# Side-chain swaps in a nanobody against a DUF448 domain-containing protein

The nanobody covered a helix near the end of the target sequence, where an acidic side chain is followed by a run of small alanine and threonine side chains. The target was a DUF448 domain-containing protein from Actinomycetota, and the sequence may represent only one domain. All structures and binding effects described here were computed, and none was measured in a laboratory.

Target sequence: MDRPARIDFLAVIPVRTCIGCRRPAAKPDLVRLVWDTAAGAVRVDRRQVLPGRGCYLHPGCGAAVVKRRAVGRALRRVVDGEQVATLLAAEGLT

Starting nanobody: QVQLQESGGGLVQPGGSLRLSCAASGSISSRTVFGWYRQVPGKERELVATINSRGSTNFADSARGRFTISRGNAKNTVYLQMNNLKPEDTAVYYCWSLDVDSGGPGTWGQGTQVTVSS

Predicted starting complex, target first:
């Protein structure tokens, strides 16, 4: 790989918006949340491979995500706010 | 602030049972979740079980079917009943509390040692 042309790599890095701070970031720098239909609950998808609608947050933005109740809006479904708060705290994302 | 005091740890033979207790005091909101974590030296602390303010519970896969979690009638005491204990359950067990409106990581107690050995 030739190193003098770094600008060319920005076009291939996917970008997503953090639902906590609302700022864009490279997708690999974010943690993905999805709805797990079998469990009826929100799940953390650290490998970013699970099917369905997802949303993204910085690892440290969980407090803002909980306060703004952002997960239900982003996933377009009713979610249990206590489940989300507990999940994010337990996964070290607050 | 919430203060947490664990009790009930000890030495038990494989297949045995223990009941851990956690007494919570201080400013406890009506939306507080309680739970238990455990930690083996050299490893990360892992979640074992939670119980929310309405009594709904969740368990890690390693605990499901063998452990139960409950709250006392006053809601300020949390119990972890551990049955069919195995040597791999040996760890320090920490009571944990989370005010779900805080957005923070919650609070852990001082821990109680559980040792499962012949």
């Amino acid at each position: 790989m030739d190193r003098p042309a770094r600008i060319d790599f920005l076009a291939v890095i996917p970008v997503r918006t953090c639902i906590g701070c609302r700022r864009p970031a490279a997708k690999p720098d974010l943690v993905r949340l999805v709805w797990d239909t079998a469990a009826g609950a929100v799940r953390v998808d650290r490998r970013q491979v699970l099917p369905g609608r997802g949303c993204y947050l910085h690892p440290g933005c969980g407090a803002a995500v909980v306060k703004r109740r952002a997960v239900g809006r982003a996933l377009r479904r009713v979610v249990d706010g206590e489940q989300v708060a507990t999940l994010l705290a337990a996964e070290g994302l607050t | 602030q919430v203060q947490l005091q664990e009790s009930g740890g000890g030495l038990v033979q494989p297949g045995g049972s223990l009941r851990l207790s956690c007494a919570a005091s201080g400013s406890i909101s009506s939306r507080t979740v309680f739970g238990w974590y455990r930690q083996v030296p050299g490893k990360e602390r892992e979640l074992v079980a939670t119980i929310n303010s309405r009594g709904s519970t969740n368990f890690a896969d390693s605990a499901r079917g063998r452990f139960t979690i409950s709250r006392g009638n006053a809601k300020n005491t949390v119990y972890l009943q551990m049955n069919n204990l195995k040597p791999e359950d040996t760890a320090v067990y920490y009571c944990w509390s989370l005010d779900v409106d805080s957005g923070g990581p919650g609070t852990w107690g001082q821990g109680t040692q559980v040792t499962v050995s012949s």

Numbering runs sequentially along each chain and follows no antibody scheme. At the start, binder Arg31 in CDR1 formed a salt bridge with target Glu82, and Ser53 in CDR2 hydrogen-bonded to the same residue. In CDR3, Trp96 rested on target Thr86 and Ala89, Leu98 on Ala89, and Val100 on Glu82 and Ala85, while the Gly104 backbone hydrogen-bonded to target Thr94. All swaps were in the binder, and each design was built from and compared with the best so far, called the incumbent.

## 1. V33H, W96E, V100Q and G104H

The binding prediction for V33H, W96E, V100Q and G104H was a large loss. No reliable pose emerged, and the swaps were discarded. Binder Trp96 and Val100 had lain against the target helix, Val33 had grazed it, and Gly104 had bonded to target Thr94. Putting charged or polar groups in place of the hydrophobic ones plausibly undermined the packing, although no single swap could be blamed.

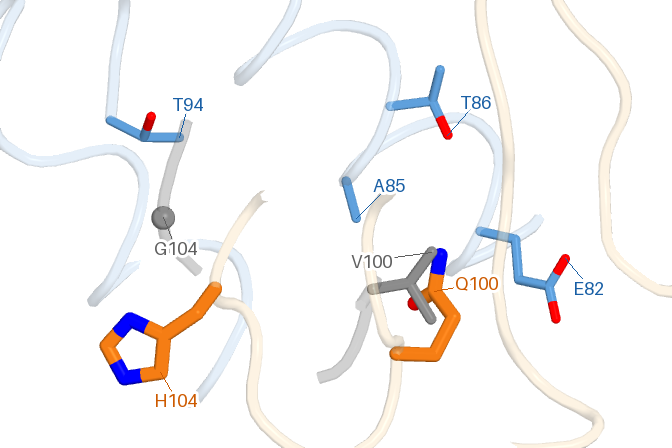
G104H and V100Q are overlaid on the earlier pose near target Glu82, Ala85, Thr86 and Thr94, with old side chains gray, new ones orange and target residues blue. These views use one predicted model apiece and draw its polar contacts as dashes; the text goes by what most predictions agree on, which may be fewer bonds.

## 2. S56N and G106M

S56N with G106M made predicted binding much weaker. Neither binder Ser56 in CDR2 nor Gly106 in CDR3 had held a stable contact with the target, yet the variant could not be docked with confidence. The contacts offered no explanation, and the starting design stayed.

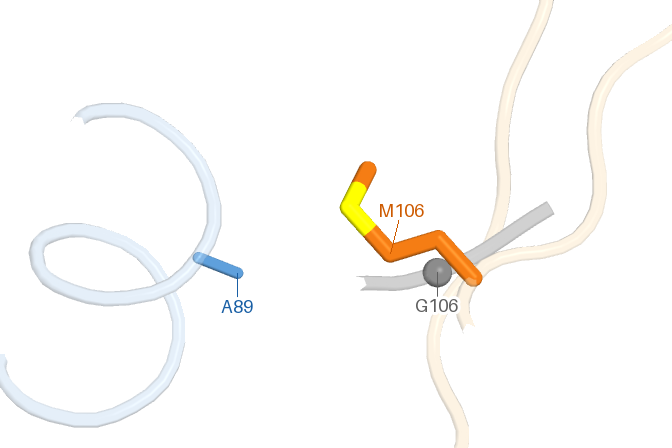
G106M is shown near target Ala89, with the variant laid onto the earlier pose.

## 3. S53I and G103S

The design carrying S53I and G103S was computed to be a far worse binder and was dropped. Its placement was uncertain. Binder Ser53 had hydrogen-bonded to target Glu82, whereas Gly103 had only brushed target Ala63 and Thr94. Isoleucine has no hydroxyl to offer a carboxylate, a possible cause that could not be separated from the CDR3 change.

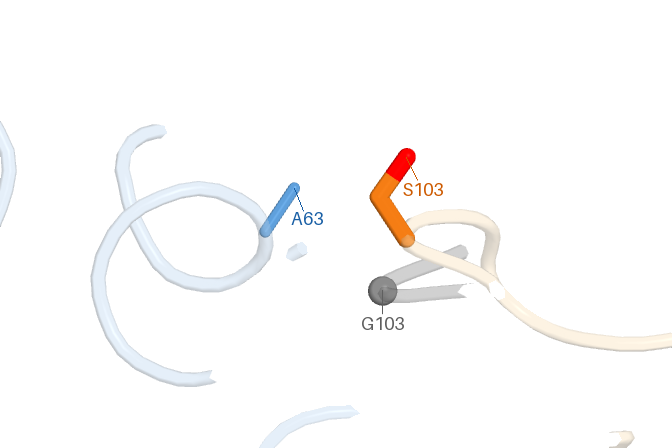
G103S is overlaid on the earlier pose beside target Ala63.

## 4. V100Y and P105Y

Next to the incumbent, the V100Y and P105Y variant was predicted to bind far worse. It had no dependable pose and was set aside. Binder Val100 had fitted against target Glu82 and Ala85, and Pro105 had lightly touched target Ala89 and Thr94. An aromatic ring may have been too bulky for the valine site, and removing proline may have altered the loop.

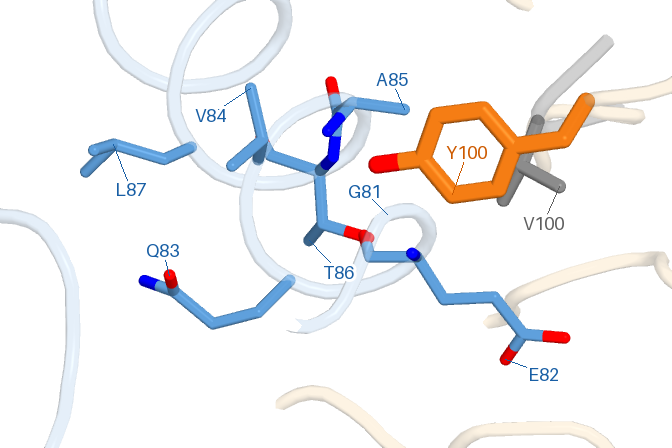
V100Y is superimposed on the earlier pose along target residues Gly81 to Leu87.

## 5. V33E and G104L

The expected effect of V33E and G104L was much weaker binding. The complex could not be modelled confidently, and neither swap was kept. Binder Val33 had sat at the edge of target Glu82 and Thr86, so glutamate there may have met a like charge. Leucine may also have disturbed the backbone geometry that let binder Gly104 bond to target Thr94.

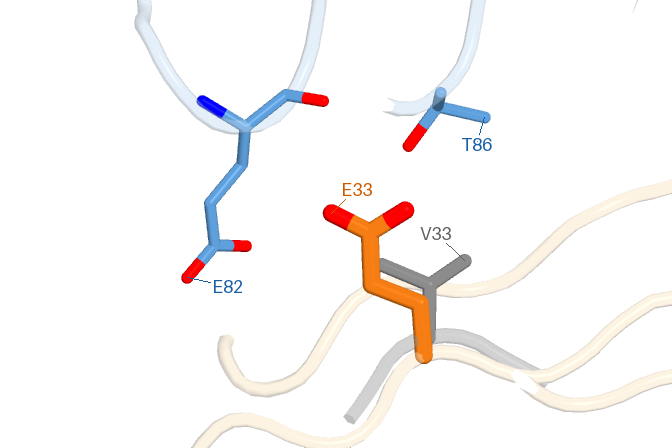
V33E is overlaid on the earlier pose near target Glu82 and Thr86.

## 6. N52E, D101N, G103D and G106M

Against the incumbent, N52E, D101N, G103D and G106M together won on predicted binding, and all four were carried forward. The pose shifted. In CDR2, binder Asn52 had scarcely reached target Glu82, whereas Glu52 lay against target Glu82 and Gln83 and hydrogen-bonded to Thr86, despite the like charges of nearby Asp80 and Glu82. In CDR3, positions 101 and 106 had lacked steady partners, but Asn101 now hydrogen-bonded to target Arg69 and Met106 rested on target Thr94. Binder Asp103 only grazed target Lys67.

Elsewhere, binder Arg31 added a salt bridge to target Asp80 and packing against Glu82, and framework Tyr37 bonded to the backbone of target Ala89. Binder Leu98 left Ala89, and Gly104 lost its bond to Thr94. The broader polar network may have outweighed these losses, but the credit belonged to the set. G106M had also been in design 2, so its value could not be read from either group alone.

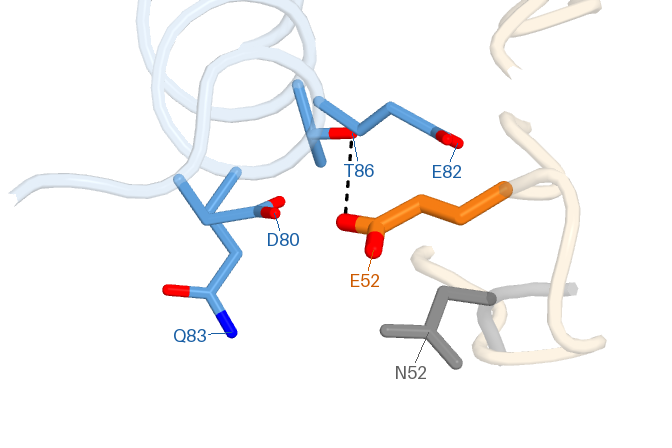
N52E is shown with target Asp80, Glu82, Gln83 and Thr86.

## 7. S30K, R31S, V33M and L98Y

The prediction for S30K, R31S, V33M and L98Y was a large loss of binding. No trustworthy pose remained, and the incumbent stood. Binder Arg31 had paired with both target Asp80 and Glu82, salt bridges that serine cannot make. Lysine at the peripheral position 30 did not rescue the design. Larger side chains may also have crowded the sites where binder Val33 met target Glu82 and Leu98 met target Val66.

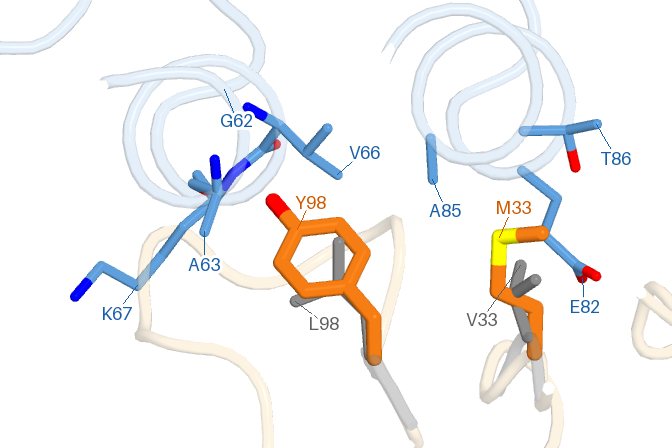
L98Y and V33M are overlaid on the earlier pose near target Ala63, Val66, Lys67, Glu82, Ala85 and Thr86.

## 8. E52D and G104N

E52D with G104N left predicted binding about the same, and the incumbent was retained. The shorter binder Asp52 stayed near the negative charge of target Glu82 but lacked glutamate's packing and its hydrogen bond to Thr86. Asn104 lost glycine's faint contact with target Lys67. Binder Pro105 gained packing on target Ala63, while Asn58 left Thr86. The tie suggested that the Glu52 contacts were dispensable or were offset elsewhere.

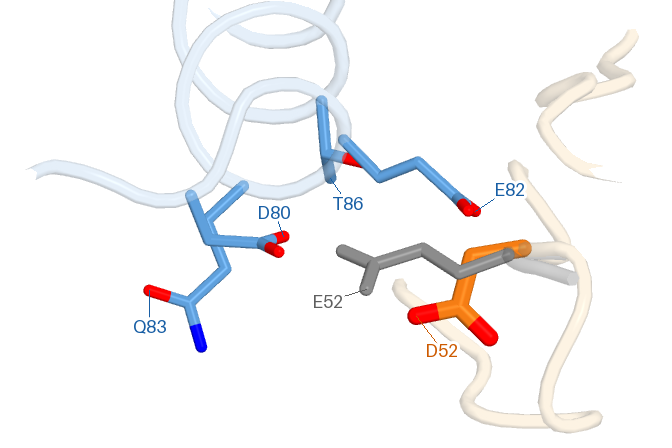
E52D is shown beside target Asp80, Glu82, Gln83 and Thr86.

## 9. N58L and P105N

The design with N58L and P105N was modelled as a far better binder and became the incumbent. Binder Leu58 in CDR2 rested on target Thr86, as asparagine had, and its hydrocarbon side chain may have suited the threonine methyl group better. Asn105 just reached target Ala63, where proline had had no steady partner, and may have relaxed CDR3. Binder Leu98 lost its packing on target Val66. These modest contact changes did not account for the size of the gain.

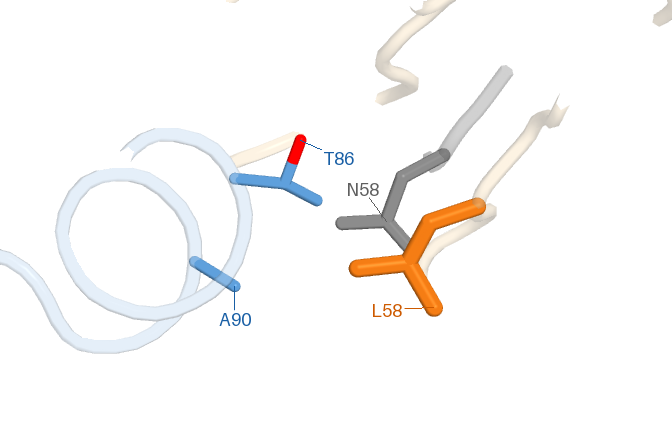
N58L is shown with target Thr86 and Ala90.

## 10. L98I and S102G

Next to the incumbent, the L98I and S102G variant was predicted to bind better, and both swaps were adopted. Binder Ile98 lay against target Ala85, as leucine had, and Gly102 kept serine's marginal contact with target Lys67. The new feature was that binder Met106 also covered target Ala89. Different branching at 98 or added flexibility at 102 may have let CDR3 settle more closely on the helix.

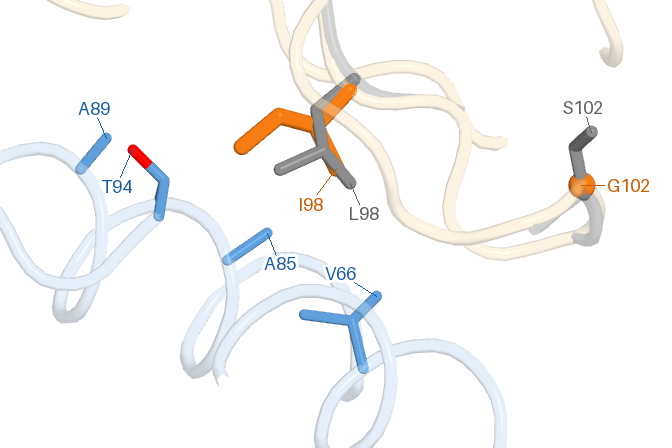
L98I and S102G are shown with target Val66, Ala85, Ala89 and Thr94.

## 11. R54K and W96L

The computed effect of R54K and W96L was much weaker binding, so both were rejected. Binder Lys54 barely reached target Asp80, where arginine had made no stable contact. Trp96 had covered target Ala89, but Leu96 lost steady touch with the target. Binder Met106 also left Ala89, and Asn101 lost its bond to target Arg69. The broad tryptophan ring may have both filled the space over the alanine and supported CDR3.

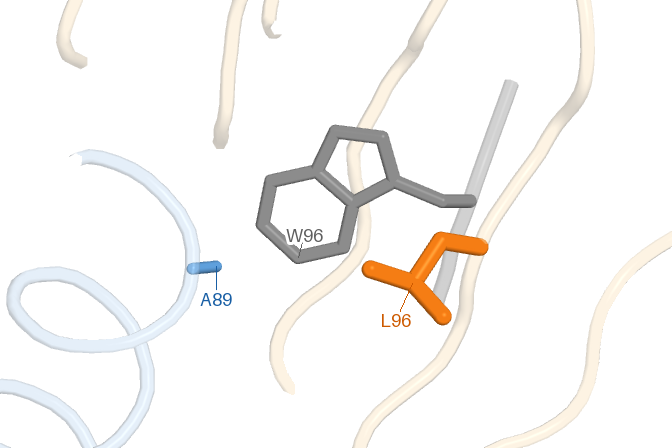
W96L is shown next to target Ala89.

## 12. T50N, S53R, V100T and N101Y

Against the incumbent, T50N, S53R, V100T and N101Y lost heavily on predicted binding. The variant had no credible pose and went no further. All four sites had been engaged: binder Thr50 rested on target Thr86, Ser53 bonded to Glu82, and Asn101 bonded to Arg69. Binder Val100 nestled among target Val66, Arg69, Gly81 and Glu82, with a backbone hydrogen bond to Arg69. Threonine would add polarity to that snug site, and the bulk of arginine and tyrosine may have disrupted short polar contacts.

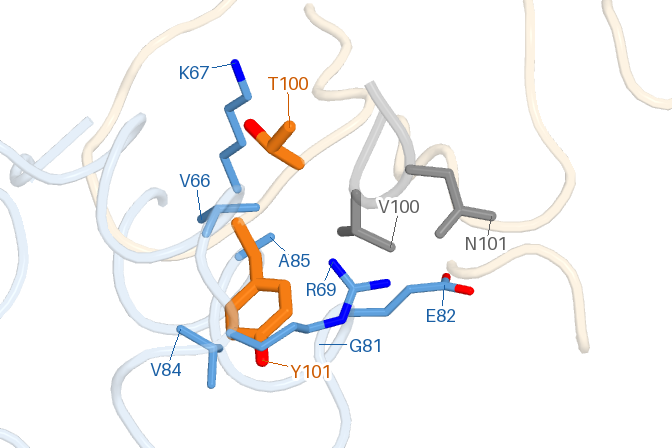
V100T and N101Y are overlaid on the earlier pose near target Val66, Lys67, Arg69, Gly81, Glu82 and Ala85.

## 13. D103G and N105A

The predicted result of D103G and N105A was a large loss, and the incumbent was unchanged. Before and after, binder position 103 only skimmed target Ala63 and Lys67, and position 105 skimmed Ala63. However, the backbone hydrogen bond between binder Val100 and target Arg69 disappeared. The two polar side chains may have helped shape CDR3, and Asp103 may have benefited from the positive charge of Lys67.

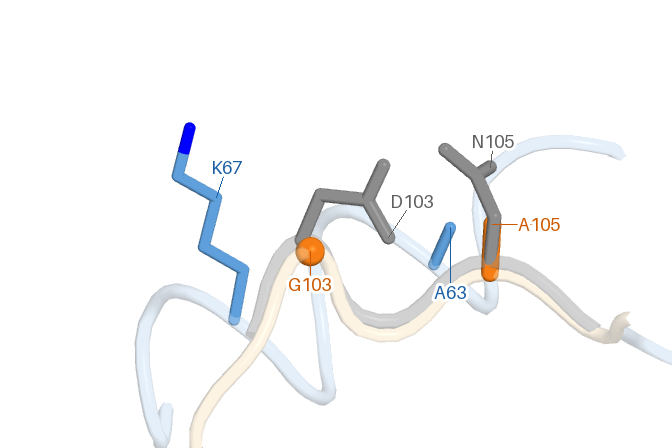
D103G and N105A are shown with target Ala63 and Lys67.

## 14. T32R and G104V

T32R with G104V made modelled binding much weaker, and neither was retained. Binder Arg32, like threonine, hardly touched target Glu82. Val104 packed against target Lys67, which glycine had merely grazed along with Ala63 and Val66. Binder Ile98 moved from target Ala85 to Ala63 and Val66, Thr50 left Thr86, and Val100 lost its backbone bond to Arg69. The new packing appeared to come at the expense of the established fit.

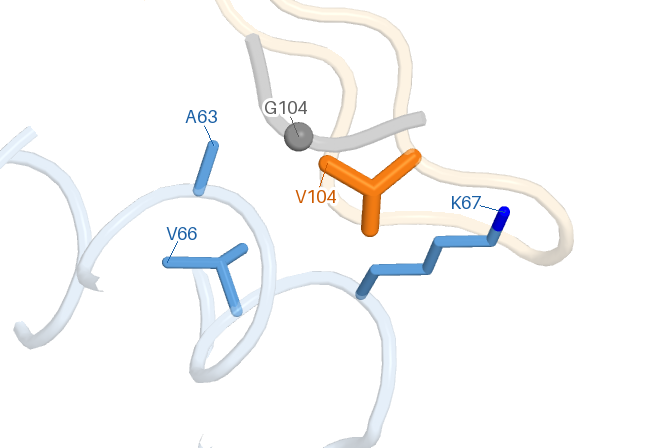
G104V is shown beside target Ala63, Val66 and Lys67.

## 15. T50Q, E52I, G104S and M106Y

The design combining T50Q, E52I, G104S and M106Y was expected to be a far worse binder. Its pose was unresolved, and it was discarded. Binder Thr50 and Glu52 had both engaged target Thr86, Met106 had spanned Ala89 and Thr94, and Gly104 had been peripheral. Isoleucine removed a like charge along with a hydrogen-bond acceptor, but design 8 had tolerated losing that bond. Added bulk at 50 or 106 was another possible cause.

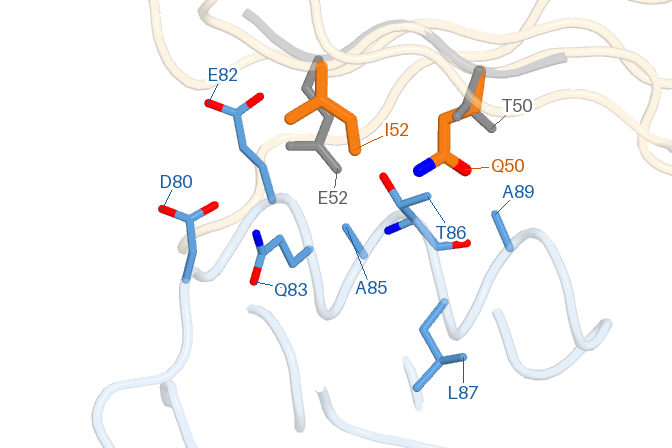
E52I and T50Q are superimposed on the earlier pose near target Asp80, Glu82, Gln83, Ala85, Thr86 and Ala89.

## 16. S30D and S53M

Next to the incumbent, the S30D and S53M variant was predicted to bind worse and was not kept. Binder Met53 preserved the backbone hydrogen bond to target Glu82 but lost the one from the serine side chain. Asp30, like Ser30, barely met Glu82, but it brought a negative charge toward an acidic patch. Either change could have contributed.

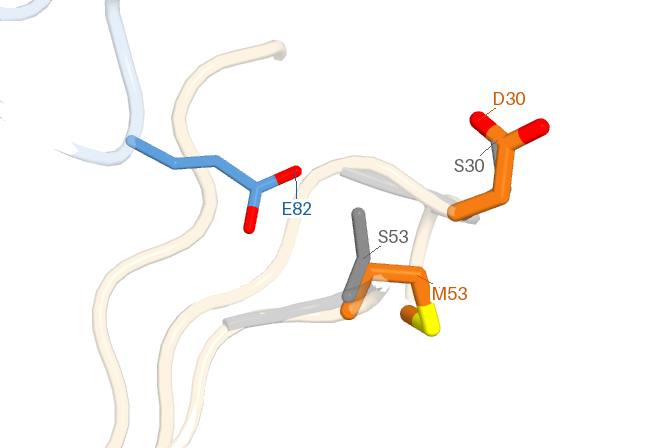
S53M and S30D are shown with target Glu82.

## 17. S53H and D103N

The expected effect of S53H and D103N was much weaker binding. No pose could be assigned with confidence, and the incumbent remained. Histidine can donate a hydrogen bond, but its ring may not have fitted where binder Ser53 met target Glu82. Asn103 also removed a negative charge from the vicinity of target Lys67.

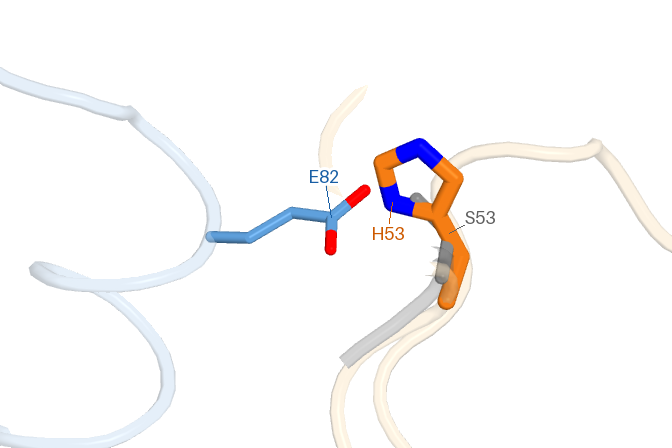
S53H is overlaid on the earlier pose beside target Glu82.

## What the target favored

Design 10 was the best overall, with a confidently modelled interface and far better predicted binding than the start. It carried N52E, N58L, L98I, D101N, S102G, G103D, P105N and G106M.

Final nanobody: QVQLQESGGGLVQPGGSLRLSCAASGSISSRTVFGWYRQVPGKERELVATIESRGSTLFADSARGRFTISRGNAKNTVYLQMNNLKPEDTAVYYCWSIDVNGDGNMTWGQGTQVTVSS

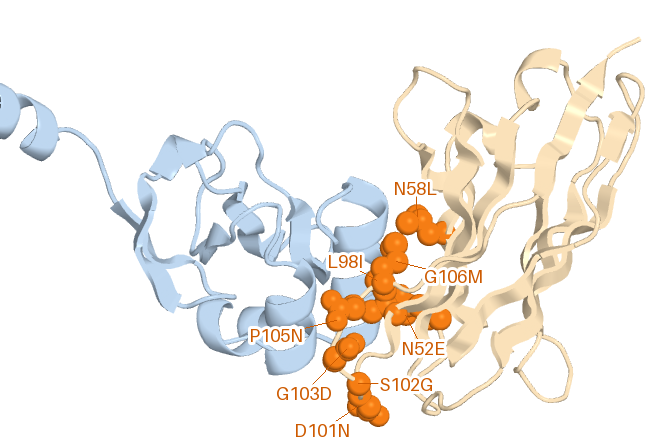
The whole final complex is shown with the target pale blue, the binder pale orange and the side chains that differ from the start as orange spheres.

Because swaps always came in groups, preferences at individual positions remained inferences. At target Asp80 and Glu82, the predictions favored a positively charged arginine at binder position 31 and a small hydroxyl side chain at 53, with Val33 alongside. Every design that replaced Ser53 fared worse. Around target Thr86, they favored binder Thr50 and a hydrophobic Leu58, with an acidic side chain tolerated at 52.

Along target Ala85, Ala89, Ala90 and Thr94, the predictions favored hydrophobic cover from binder Ile98, Trp96, Leu47 and Met106, supported by the bond from Tyr37 to the target backbone. Near target Val66 and Arg69, they favored a compact, nonpolar Val100 in the binder, a hydrogen-bonding Asn101, and a CDR3 tip holding Gly102, Asp103 and Asn105.

The predictions argued against removing binder Arg31 or Trp96, enlarging Ser53, and making Val100 polar or bulky. They also argued against new CDR3 packing that displaced existing contacts, since both designs that kept a pose but lost the Val100 backbone bond to target Arg69 were computed to bind far worse.